# Substitutions in a minibinder against a prohead protease

The target was a prohead protease from unclassified Eubacteriales.

Target sequence: MNIKQIVNDTLSNDEQLTNLIGQNKIWFIKAPATENPFITFFIYDEYGKLYTDDIEEKTEYKVQVDIWSETDYTEIEERVVEVMENNNFTRASAQDFYEDDSNIYHKVLRYNYIKERGR

Starting binder sequence: QERVLERLGEDLEDIVEMAKENPGKLNNYAPQAKEIGRVVIEEANRVDDPEVQEAMKELVEELLEQLEELKQ

Computed backbone of the complex, before any changes:
């Protein structure tokens, strides 16, 4: 299973999260025109973590999860953090933004994930 | 690194095109594009190649300018 599928399944299979935001609200990179709240995610870096005889045995991915909401997203953030950490994602950073032109809150959550070769 | 950067640039182009196709939903697409653009610049700065850095900066500036024109 590739990293895109791993992240998508991690977030989309969690019933507590989908109860908070609704169905079809988690998108790889590009969310279609949809009502908030919604979540996008993407991979912004990828590199070999461990090599044996020039063979890449482990790959580390840097994943960004964006929460978009016009209202308080505290419960959504808390659930995303718990789900990601329970599924072998390690938190790298978190930042809050408000998008003045669009009047939407924007939470950036960044995670690291190590994937083993052949998995 | 350059492969991920190239993909993010293409994704930014796609988001801008989605906004052009649905300008009534610009408030959904513009923030997404701005964030991808910010990340493209961040990742371009990690490539030790000034030509790549400048090319990606110019790409992001052009695409975000197109979004600004839609607001008018």
């Amino acid at each position: 299973m590739n990293i895109k599928q791993i992240v998508n399944d991690t977030l989309s299979n969690d019933e507590q999260l989908t109860n908070l935001i609704g169905q079809n609200k988690i998108w790889f990179i590009k969310a279609p025109a949809t009502e908030n709240p919604f979540i996008t995610f993407f991979i912004y870096d990828e590199y070999g973590k461990l090599y044996t005889d020039d063979i890449e045995e482990k790959t580390e991915y840097k994943v960004q999860v964006d929460i978009w909401s016009e209202t308080d997203y505290t419960e959504i953030e808390e659930r995303v953090v718990e789900v990601m950490e329970n599924n072998n994602f390690t938190r790298a950073s978190a930042q809050d933004f408000y998008e003045d032109d669009s009047n939407i809150y924007h939470k950036v959550l960044r995670y690291n994930y190590i994937k083993e070769r052949g998995r | 690194q350059e492969r991920v950067l190239e993909r993010l640039g293409e994704d930014l182009e796609d988001i801008v095109e989605m906004a052009k196709e649905n300008p009534g939903k610009l408030n959904n697409y513009a923030p997404q594009a701005k964030e991808i653009g910010r990340v493209v610049i961040e990742e371009a700065n990690r490539v030790d190649d000034p030509e790549v850095q400048e090319a990606m900066k110019e790409l992001v500036e052009e695409l975000l300018e197109q979004l600004e024109e839609l607001k008018q």

Every structure and outcome here reflects a computational prediction of the interface, not a laboratory measurement.

## 1. p.Glu43Leu

In the starting binder, Glu43 on helix 2 sat near another acid, the target's Asp45. Set against that start, p.Glu43Leu was predicted to bind better, and it became the incumbent.

Leu43 rested against target Tyr44, while binder Arg7 lost its hydrogen bond to the backbone of target Ile43. The substitution probably helped by both relieving charge repulsion and placing a hydrophobic side chain against an aromatic ring.

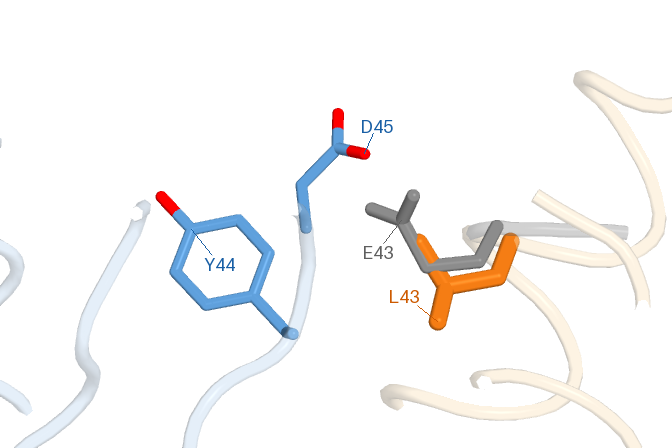
The p.Glu43Leu site, with the old side chain in gray, the new one in orange, and target Tyr44 and Asp45 in blue. Each close-up shows one of several predicted models, with close polar atoms joined by dashes; the text follows the consensus of the predictions, so the two can differ.

## 2. p.Arg7Ile/p.Val39Trp/p.Leu43Val

Arg7 on helix 1 now had no stable partner, while on helix 2 Val39 lay against target Phe42 and Leu43 against target Tyr44. The triple substitution gave a loss in predicted affinity, and the incumbent stayed.

Trp39 spread across target Phe42, Tyr44, Gln64 and Arg110, and Ile7 grazed target Ile29. However, Val43 made no lasting contact, binder Val4 left target Tyr44, and binder Ile36 shifted from target Phe42 to Ile29. The bulky indole may have disturbed its neighbors, although shortening residue 43 could also explain the loss.

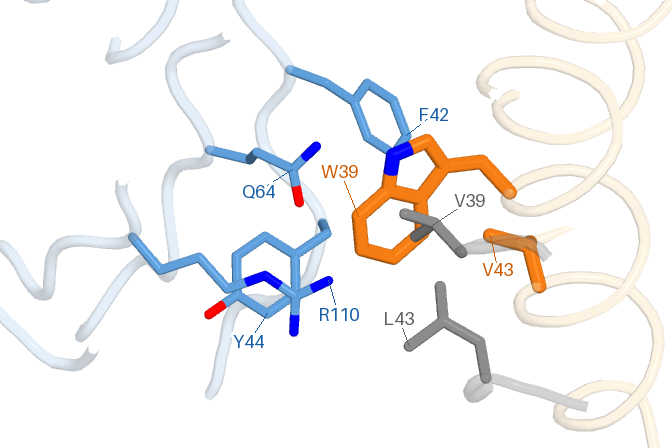
The p.Val39Trp and p.Leu43Val sites with target Phe42, Tyr44, Gln64 and Arg110.

## 3. p.Val39Ala/p.Leu43Ala

This design trimmed the same helix 2 side chains that met target Phe42 and Tyr44. The modeled complex suggested looser binding than the incumbent's.

Ala39 still reached target Phe42, but Ala43 fell short of Tyr44. Binder Arg46 gained a hydrogen bond to the backbone of that tyrosine, apparently too little to repay the lost hydrophobic surface.

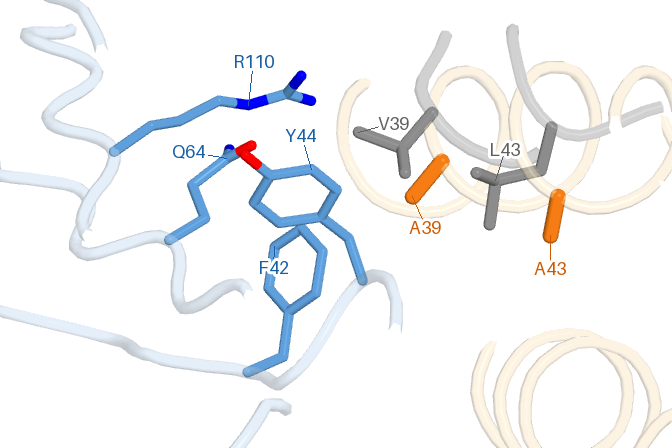
The p.Val39Ala and p.Leu43Ala sites with target Phe42, Tyr44, Gln64 and Arg110.

## 4. p.Leu43His

Here the leucine lying on target Tyr44 was replaced on its own. Relative to the incumbent, p.Leu43His seemed to disfavor complex formation in the prediction, so leucine was kept.

His43 only brushed target Tyr44 and Asp45. Binder Arg46 formed a salt bridge with target Asp45 and binder Arg38 met target Phe97, yet these did not compensate. The more polar imidazole was probably a poorer cover for the tyrosine ring.

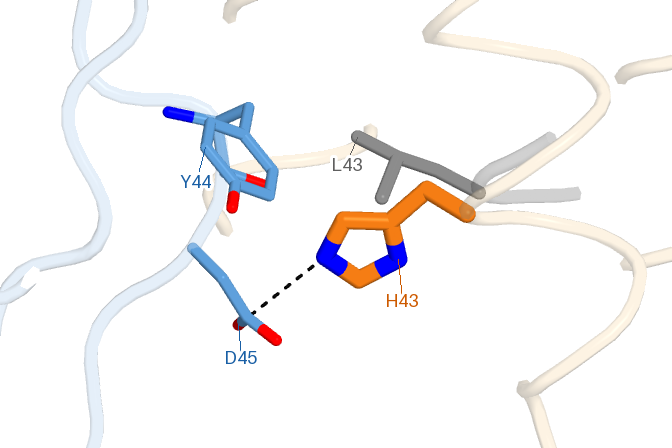
The p.Leu43His site beside target Tyr44 and Asp45.

## 5. p.Pro31Ser/p.Leu43Ile

Pro31, early in helix 2, nestled among target Trp68, Glu99, Ser102 and Ile104, while Leu43 covered target Tyr44. The variant was predicted to bind less tightly than the incumbent.

Ile43 preserved the tyrosine contact. Ser31 stayed against target Trp68 and Glu99 and hydrogen-bonded to Ser102, but no longer touched Ile104. Nearby, binder Asn28 lost its bond to the backbone of target Thr34. Serine may have filled the site less well than the proline ring, though the isoleucine could have contributed.

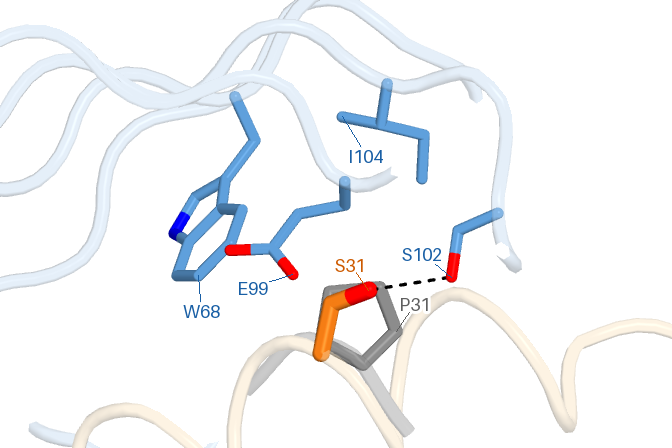
The p.Pro31Ser site among target Trp68, Glu99, Ser102 and Ile104.

## 6. p.Asn27His

Asn27, at the start of helix 2, leaned on target Ser102. Computed binding after p.Asn27His was about the same, and the substitution was not adopted.

Residue 27 now made a backbone hydrogen bond to target Ser102. That bond also appeared in designs retaining asparagine, so the histidine side chain probably added little of its own.

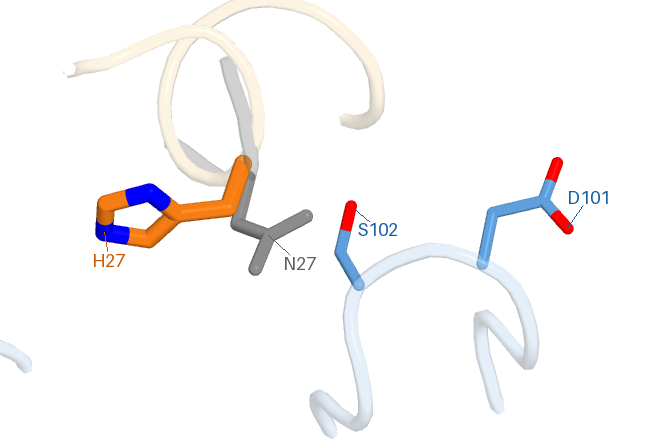
The p.Asn27His site beside target Asp101 and Ser102.

## 7. p.Arg38Lys/p.Glu42Gln

Both helix 2 residues lay near target Arg110, Arg38 as a like charge and Glu42 as a salt-bridge partner. Compared with the incumbent, the variant's predicted binding was inferior.

Lys38 was clear of the target arginine and only skimmed target Phe97. Gln42 held Arg110 through a hydrogen bond in place of the ion pair, and binder Leu43 came off target Tyr44. Those losses plausibly outweighed any relief from repulsion.

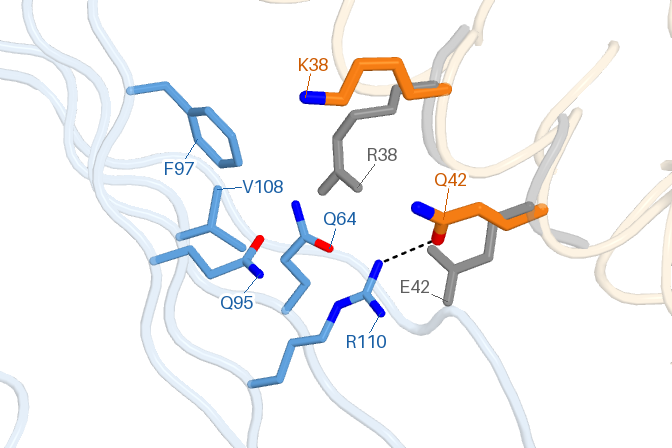
The p.Arg38Lys and p.Glu42Gln sites with target residues including Phe97 and Arg110.

## 8. p.Asn28Leu/p.Glu35Ile/p.Leu43Ile

On helix 2, Asn28 hydrogen-bonded to the backbone of target Thr34, and Leu43 touched target Tyr44. Between them, Glu35 hydrogen-bonded to target Gln64 and lay against Trp68 and His106, close to the acidic Asp66. This combination produced a large loss in predicted affinity.

Leu28 found target Phe38, Ile35 stayed on target Trp68 and His106, and Ile43 still reached the tyrosine, but the hydrogen bonds from positions 28 and 35 were gone. Hydrophobic contact apparently could not replace those polar interactions, although no substitution was isolated.

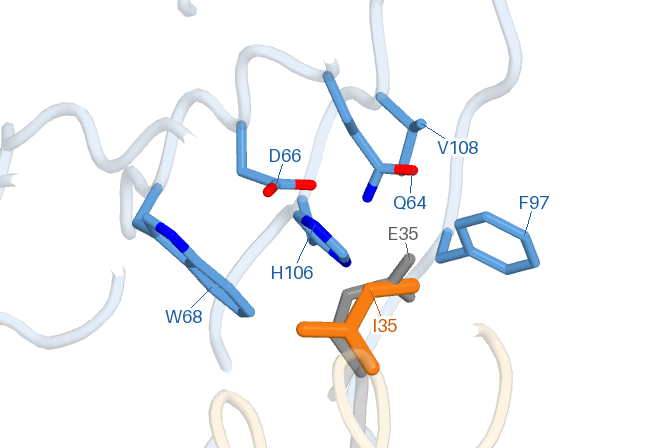
The p.Glu35Ile site with target residues including Gln64, Asp66, Trp68 and His106.

## 9. p.Asp11Gln/p.Asn22Asp/p.Lys25Asp

Asp11 on helix 1 touched target Ile29 and formed a salt bridge with target Lys30. In the binder's following loop, Asn22 grazed target Ala33 and Lys25 rested on it. The modeled complex suggested essentially unchanged binding, so the incumbent remained.

Gln11 stayed on target Ile29 and hydrogen-bonded to Lys30. Asp22 had no stable partner, and Asp25 still met target Ala33 despite the charge reversal. These positions seemed tolerant, though opposing effects could have canceled.

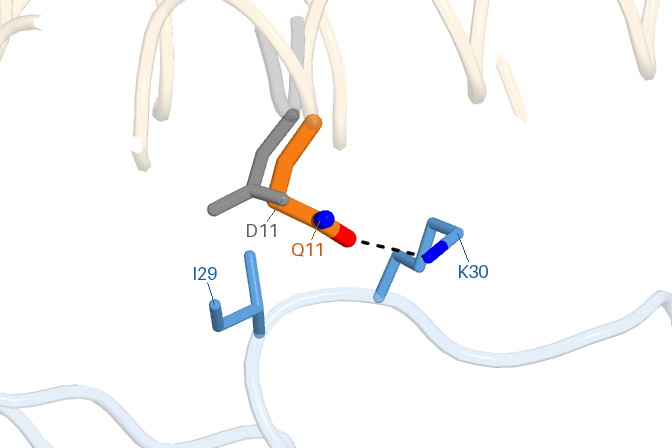
The p.Asp11Gln site beside target Ile29 and Lys30.

## 10. p.Pro31His

This design changed only the proline seated among target Trp68, Glu99, Ser102 and Ile104. Relative to the incumbent, p.Pro31His was predicted to disfavor complex formation.

Like serine before it, histidine gained a hydrogen bond to target Ser102 and lost Ile104, and binder Gln32 again stopped packing against target Ala31. A small and a large polar residue behaving alike suggested that proline's compact, nonpolar ring was worth more here than an added hydrogen bond.

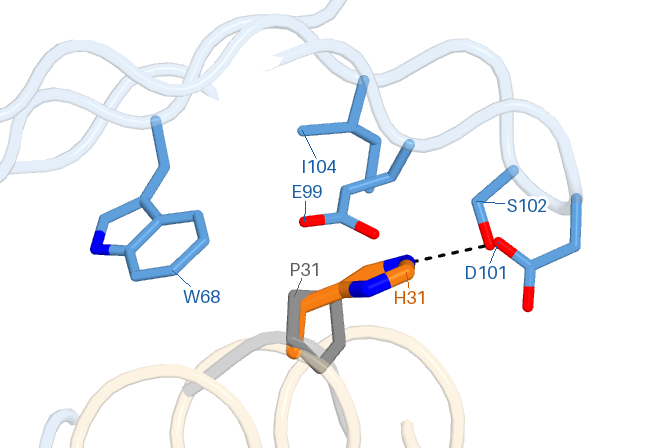
The p.Pro31His site among target Trp68, Glu99, Asp101, Ser102 and Ile104.

## 11. p.Asp11Glu/p.Tyr29Pro/p.Arg38Val

Asp11 paired with target Lys30, and Arg38 sat near target Arg110. Tyr29 on helix 2 lay over target Pro32 and Ala33 and hydrogen-bonded to the alanine's backbone. The variant was expected to bind far less tightly than the incumbent.

Glu11 preserved the aspartate's contacts, but neither Pro29 nor Val38 engaged the target. Binder Asn27 swung from target Ser102 to Ala33 and Thr34, binder Asn28 lost its hydrogen bond, and binder Pro31 left target Ile104. Pro29 was the likeliest cause, since it removed the aromatic ring and may have distorted the start of the helix, but it was not tested alone.

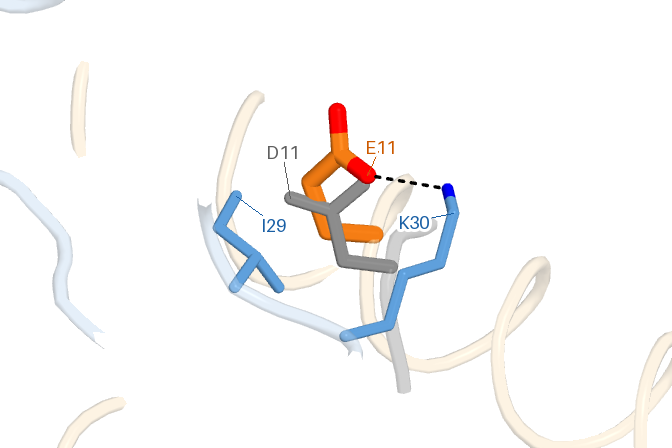
The p.Asp11Glu site beside target Ile29 and Lys30.

## 12. p.Asp14Gln/p.Asn28Arg/p.Leu43Ala

Asp14 on helix 1 formed a salt bridge with target Lys30, Asn28 bonded to the backbone of target Thr34, and Leu43 covered target Tyr44. Computed binding after these substitutions was much weaker.

Arg28 looked well connected, bonding to the backbone of target Pro32 and Thr34 and touching Phe38, but binder Tyr29 next door lost its hold on the target. Gln14 reduced the salt bridge to a hydrogen bond, and Ala43 scarcely reached target Tyr44. The long arginine may have displaced its neighbor, compounding the thinner packing at position 43.

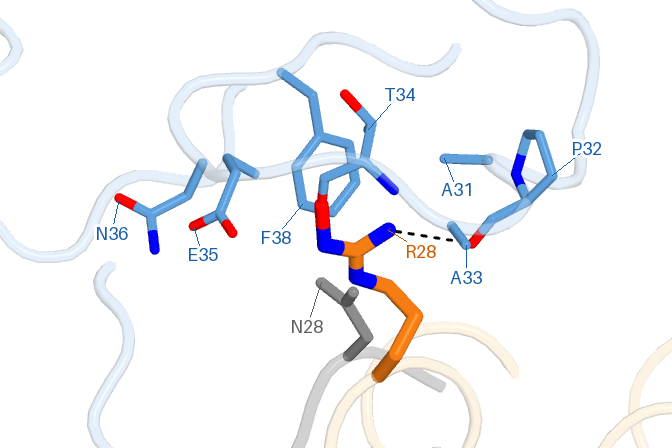
The p.Asn28Arg site with the target loop from Ala31 to Asn36 and target Phe38.

## 13. p.Met18Phe/p.Tyr29Phe/p.Arg38Tyr

Met18 on helix 1 lay against target Lys30, Tyr29 held target Pro32 and Ala33, and Arg38 was near target Arg110. Against the incumbent, this design's modeled binding was inferior.

Phe18 kept the lysine contact, and Tyr38 found no stable partner. Phe29 retained target Pro32 but lost both the packing and the hydrogen bond at Ala33, suggesting a role for the tyrosine hydroxyl. Salt bridges changed too, with binder Asp14 losing target Lys30 and binder Lys34 switching from target Glu99 to Asp101, so the cause remained uncertain.

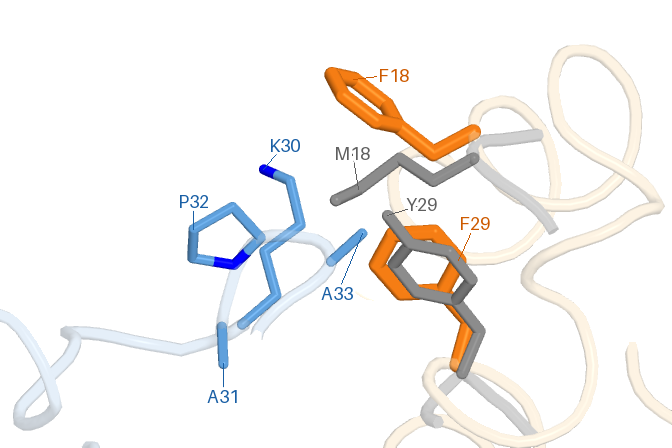
The p.Tyr29Phe and p.Met18Phe sites with target Lys30, Ala31, Pro32 and Ala33.

## 14. p.Val4Ile/p.Asn28His/p.Lys34Arg

Val4 on helix 1 touched target Tyr44. On helix 2, Asn28 bonded to the backbone of target Thr34, and Lys34 paired with target Glu99. Relative to the incumbent, the combination seemed to favor complex formation in the prediction, and all three substitutions joined Leu43 in a new incumbent.

Ile4 extended across target Tyr44, Asp45 and Glu46. His28 hydrogen-bonded to the backbone of target Ala31 and Pro32 and fitted against Pro32, Ala33 and Phe38, without the loss of binder Tyr29 contacts seen with arginine. Arg34 bridged target Glu99 and Asp101 together, and binder Arg46 paired with target Asp45. Each change plausibly improved the fit, but their shares could not be separated.

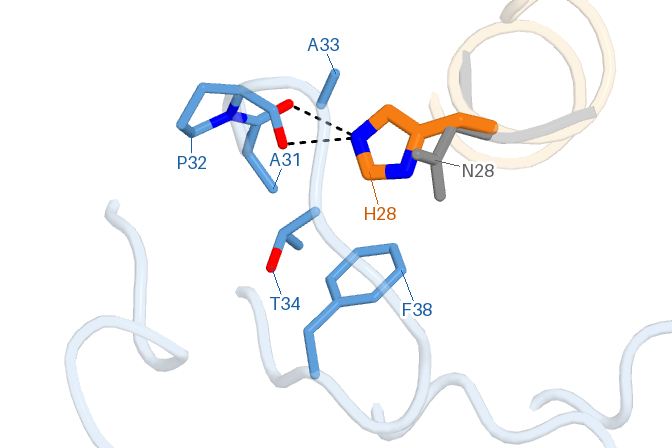
The p.Asn28His site with target Ala31, Pro32, Ala33, Thr34 and Phe38.

## 15. p.Gln1Ser/p.Asp11Glu

The binder's N-terminal Gln1 hydrogen-bonded to the backbone of target Glu46, while Asp11 touched target Ile29 and paired with Lys30. The variant was predicted to bind more tightly than the incumbent and replaced it.

Ser1 only brushed target Asp45, Glu11 reproduced the aspartate's contacts, and binder Asp14 lost its salt bridge to target Lys30. These contacts did not explain the gain. Glu11 had also appeared in the much weaker design 11, a reminder that a combination's outcome need not apply to each member.

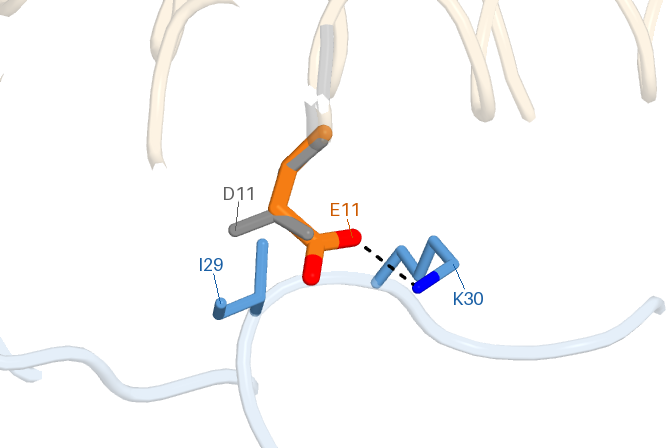
The p.Asp11Glu site with target Ile29 and Lys30.

## 16. p.Asp14Ser/p.Asn27Gln/p.Glu35Gln

Asp14 now simply rested on target Lys30, and Asn27 on target Ser102. Glu35 still hydrogen-bonded to target Gln64 while lying against Trp68 and His106. Predicted binding after the substitutions was weaker, and the incumbent stayed.

Ser14 and Gln27 kept their partners. Gln35 retained its packing and removed the like charge near target Asp66, but lost the bond to Gln64, as isoleucine had. That bond may have mattered more than the repulsion, although position 35 was never changed alone.

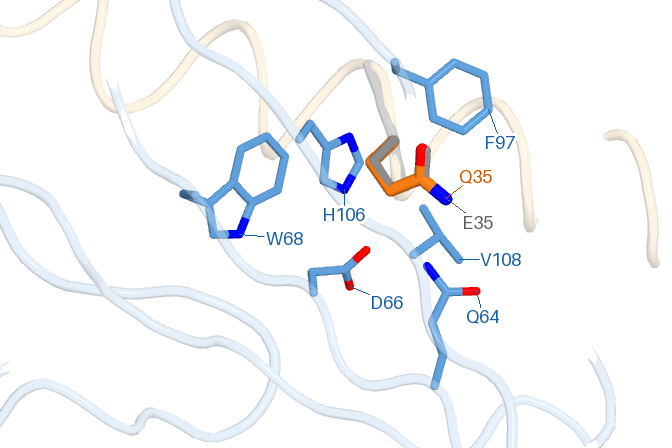
The p.Glu35Gln site with target residues including Gln64, Asp66, Trp68 and His106.

## The final design and what the predictions favored

The best design overall was design 15, carrying p.Gln1Ser/p.Val4Ile/p.Asp11Glu/p.Asn28His/p.Lys34Arg/p.Glu43Leu. It was predicted to bind far better than the start, with a confidently modeled interface.

Final binder sequence: SERILERLGEELEDIVEMAKENPGKLNHYAPQAREIGRVVIELANRVDDPEVQEAMKELVEELLEQLEELKQ

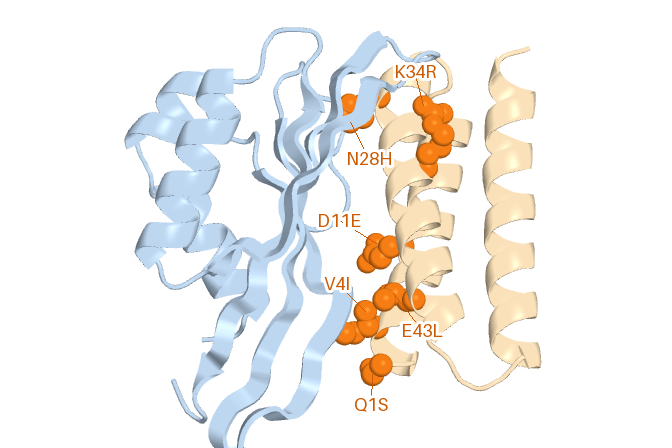
The whole final complex, with the target in pale blue, the binder in pale orange, and side chains that differ from the start as orange spheres.

Helix 2 carried most of the interface. Near its start, the predictions favored rings: His28 and Tyr29 packing against and hydrogen-bonding to the target's Ala31 to Ala33 loop, and Pro31 fitting against target Trp68 and Ile104. Over target Phe42 and Tyr44, they favored medium-sized aliphatic side chains, most clearly Leu43, alongside Ile36, Val39 and helix 1 residues Ile4 and Leu8.

The favored charged residues had specific partners: Arg34 with target Glu99 and Asp101, Glu35 with target Gln64, Glu42 with target Arg110, and Glu11 with target Lys30, although a design with glutamine at 11 was tolerated.

The predictions disfavored histidine at binder position 31 and glutamate or histidine at 43. Less certainly, because the substitutions came in groups, they argued against shortening residue 43, placing tryptophan at 39 or leucine or arginine at 28, replacing Tyr29, or neutralizing Glu35 or Glu42. New contacts seldom improved predicted binding when they came at the expense of these anchors.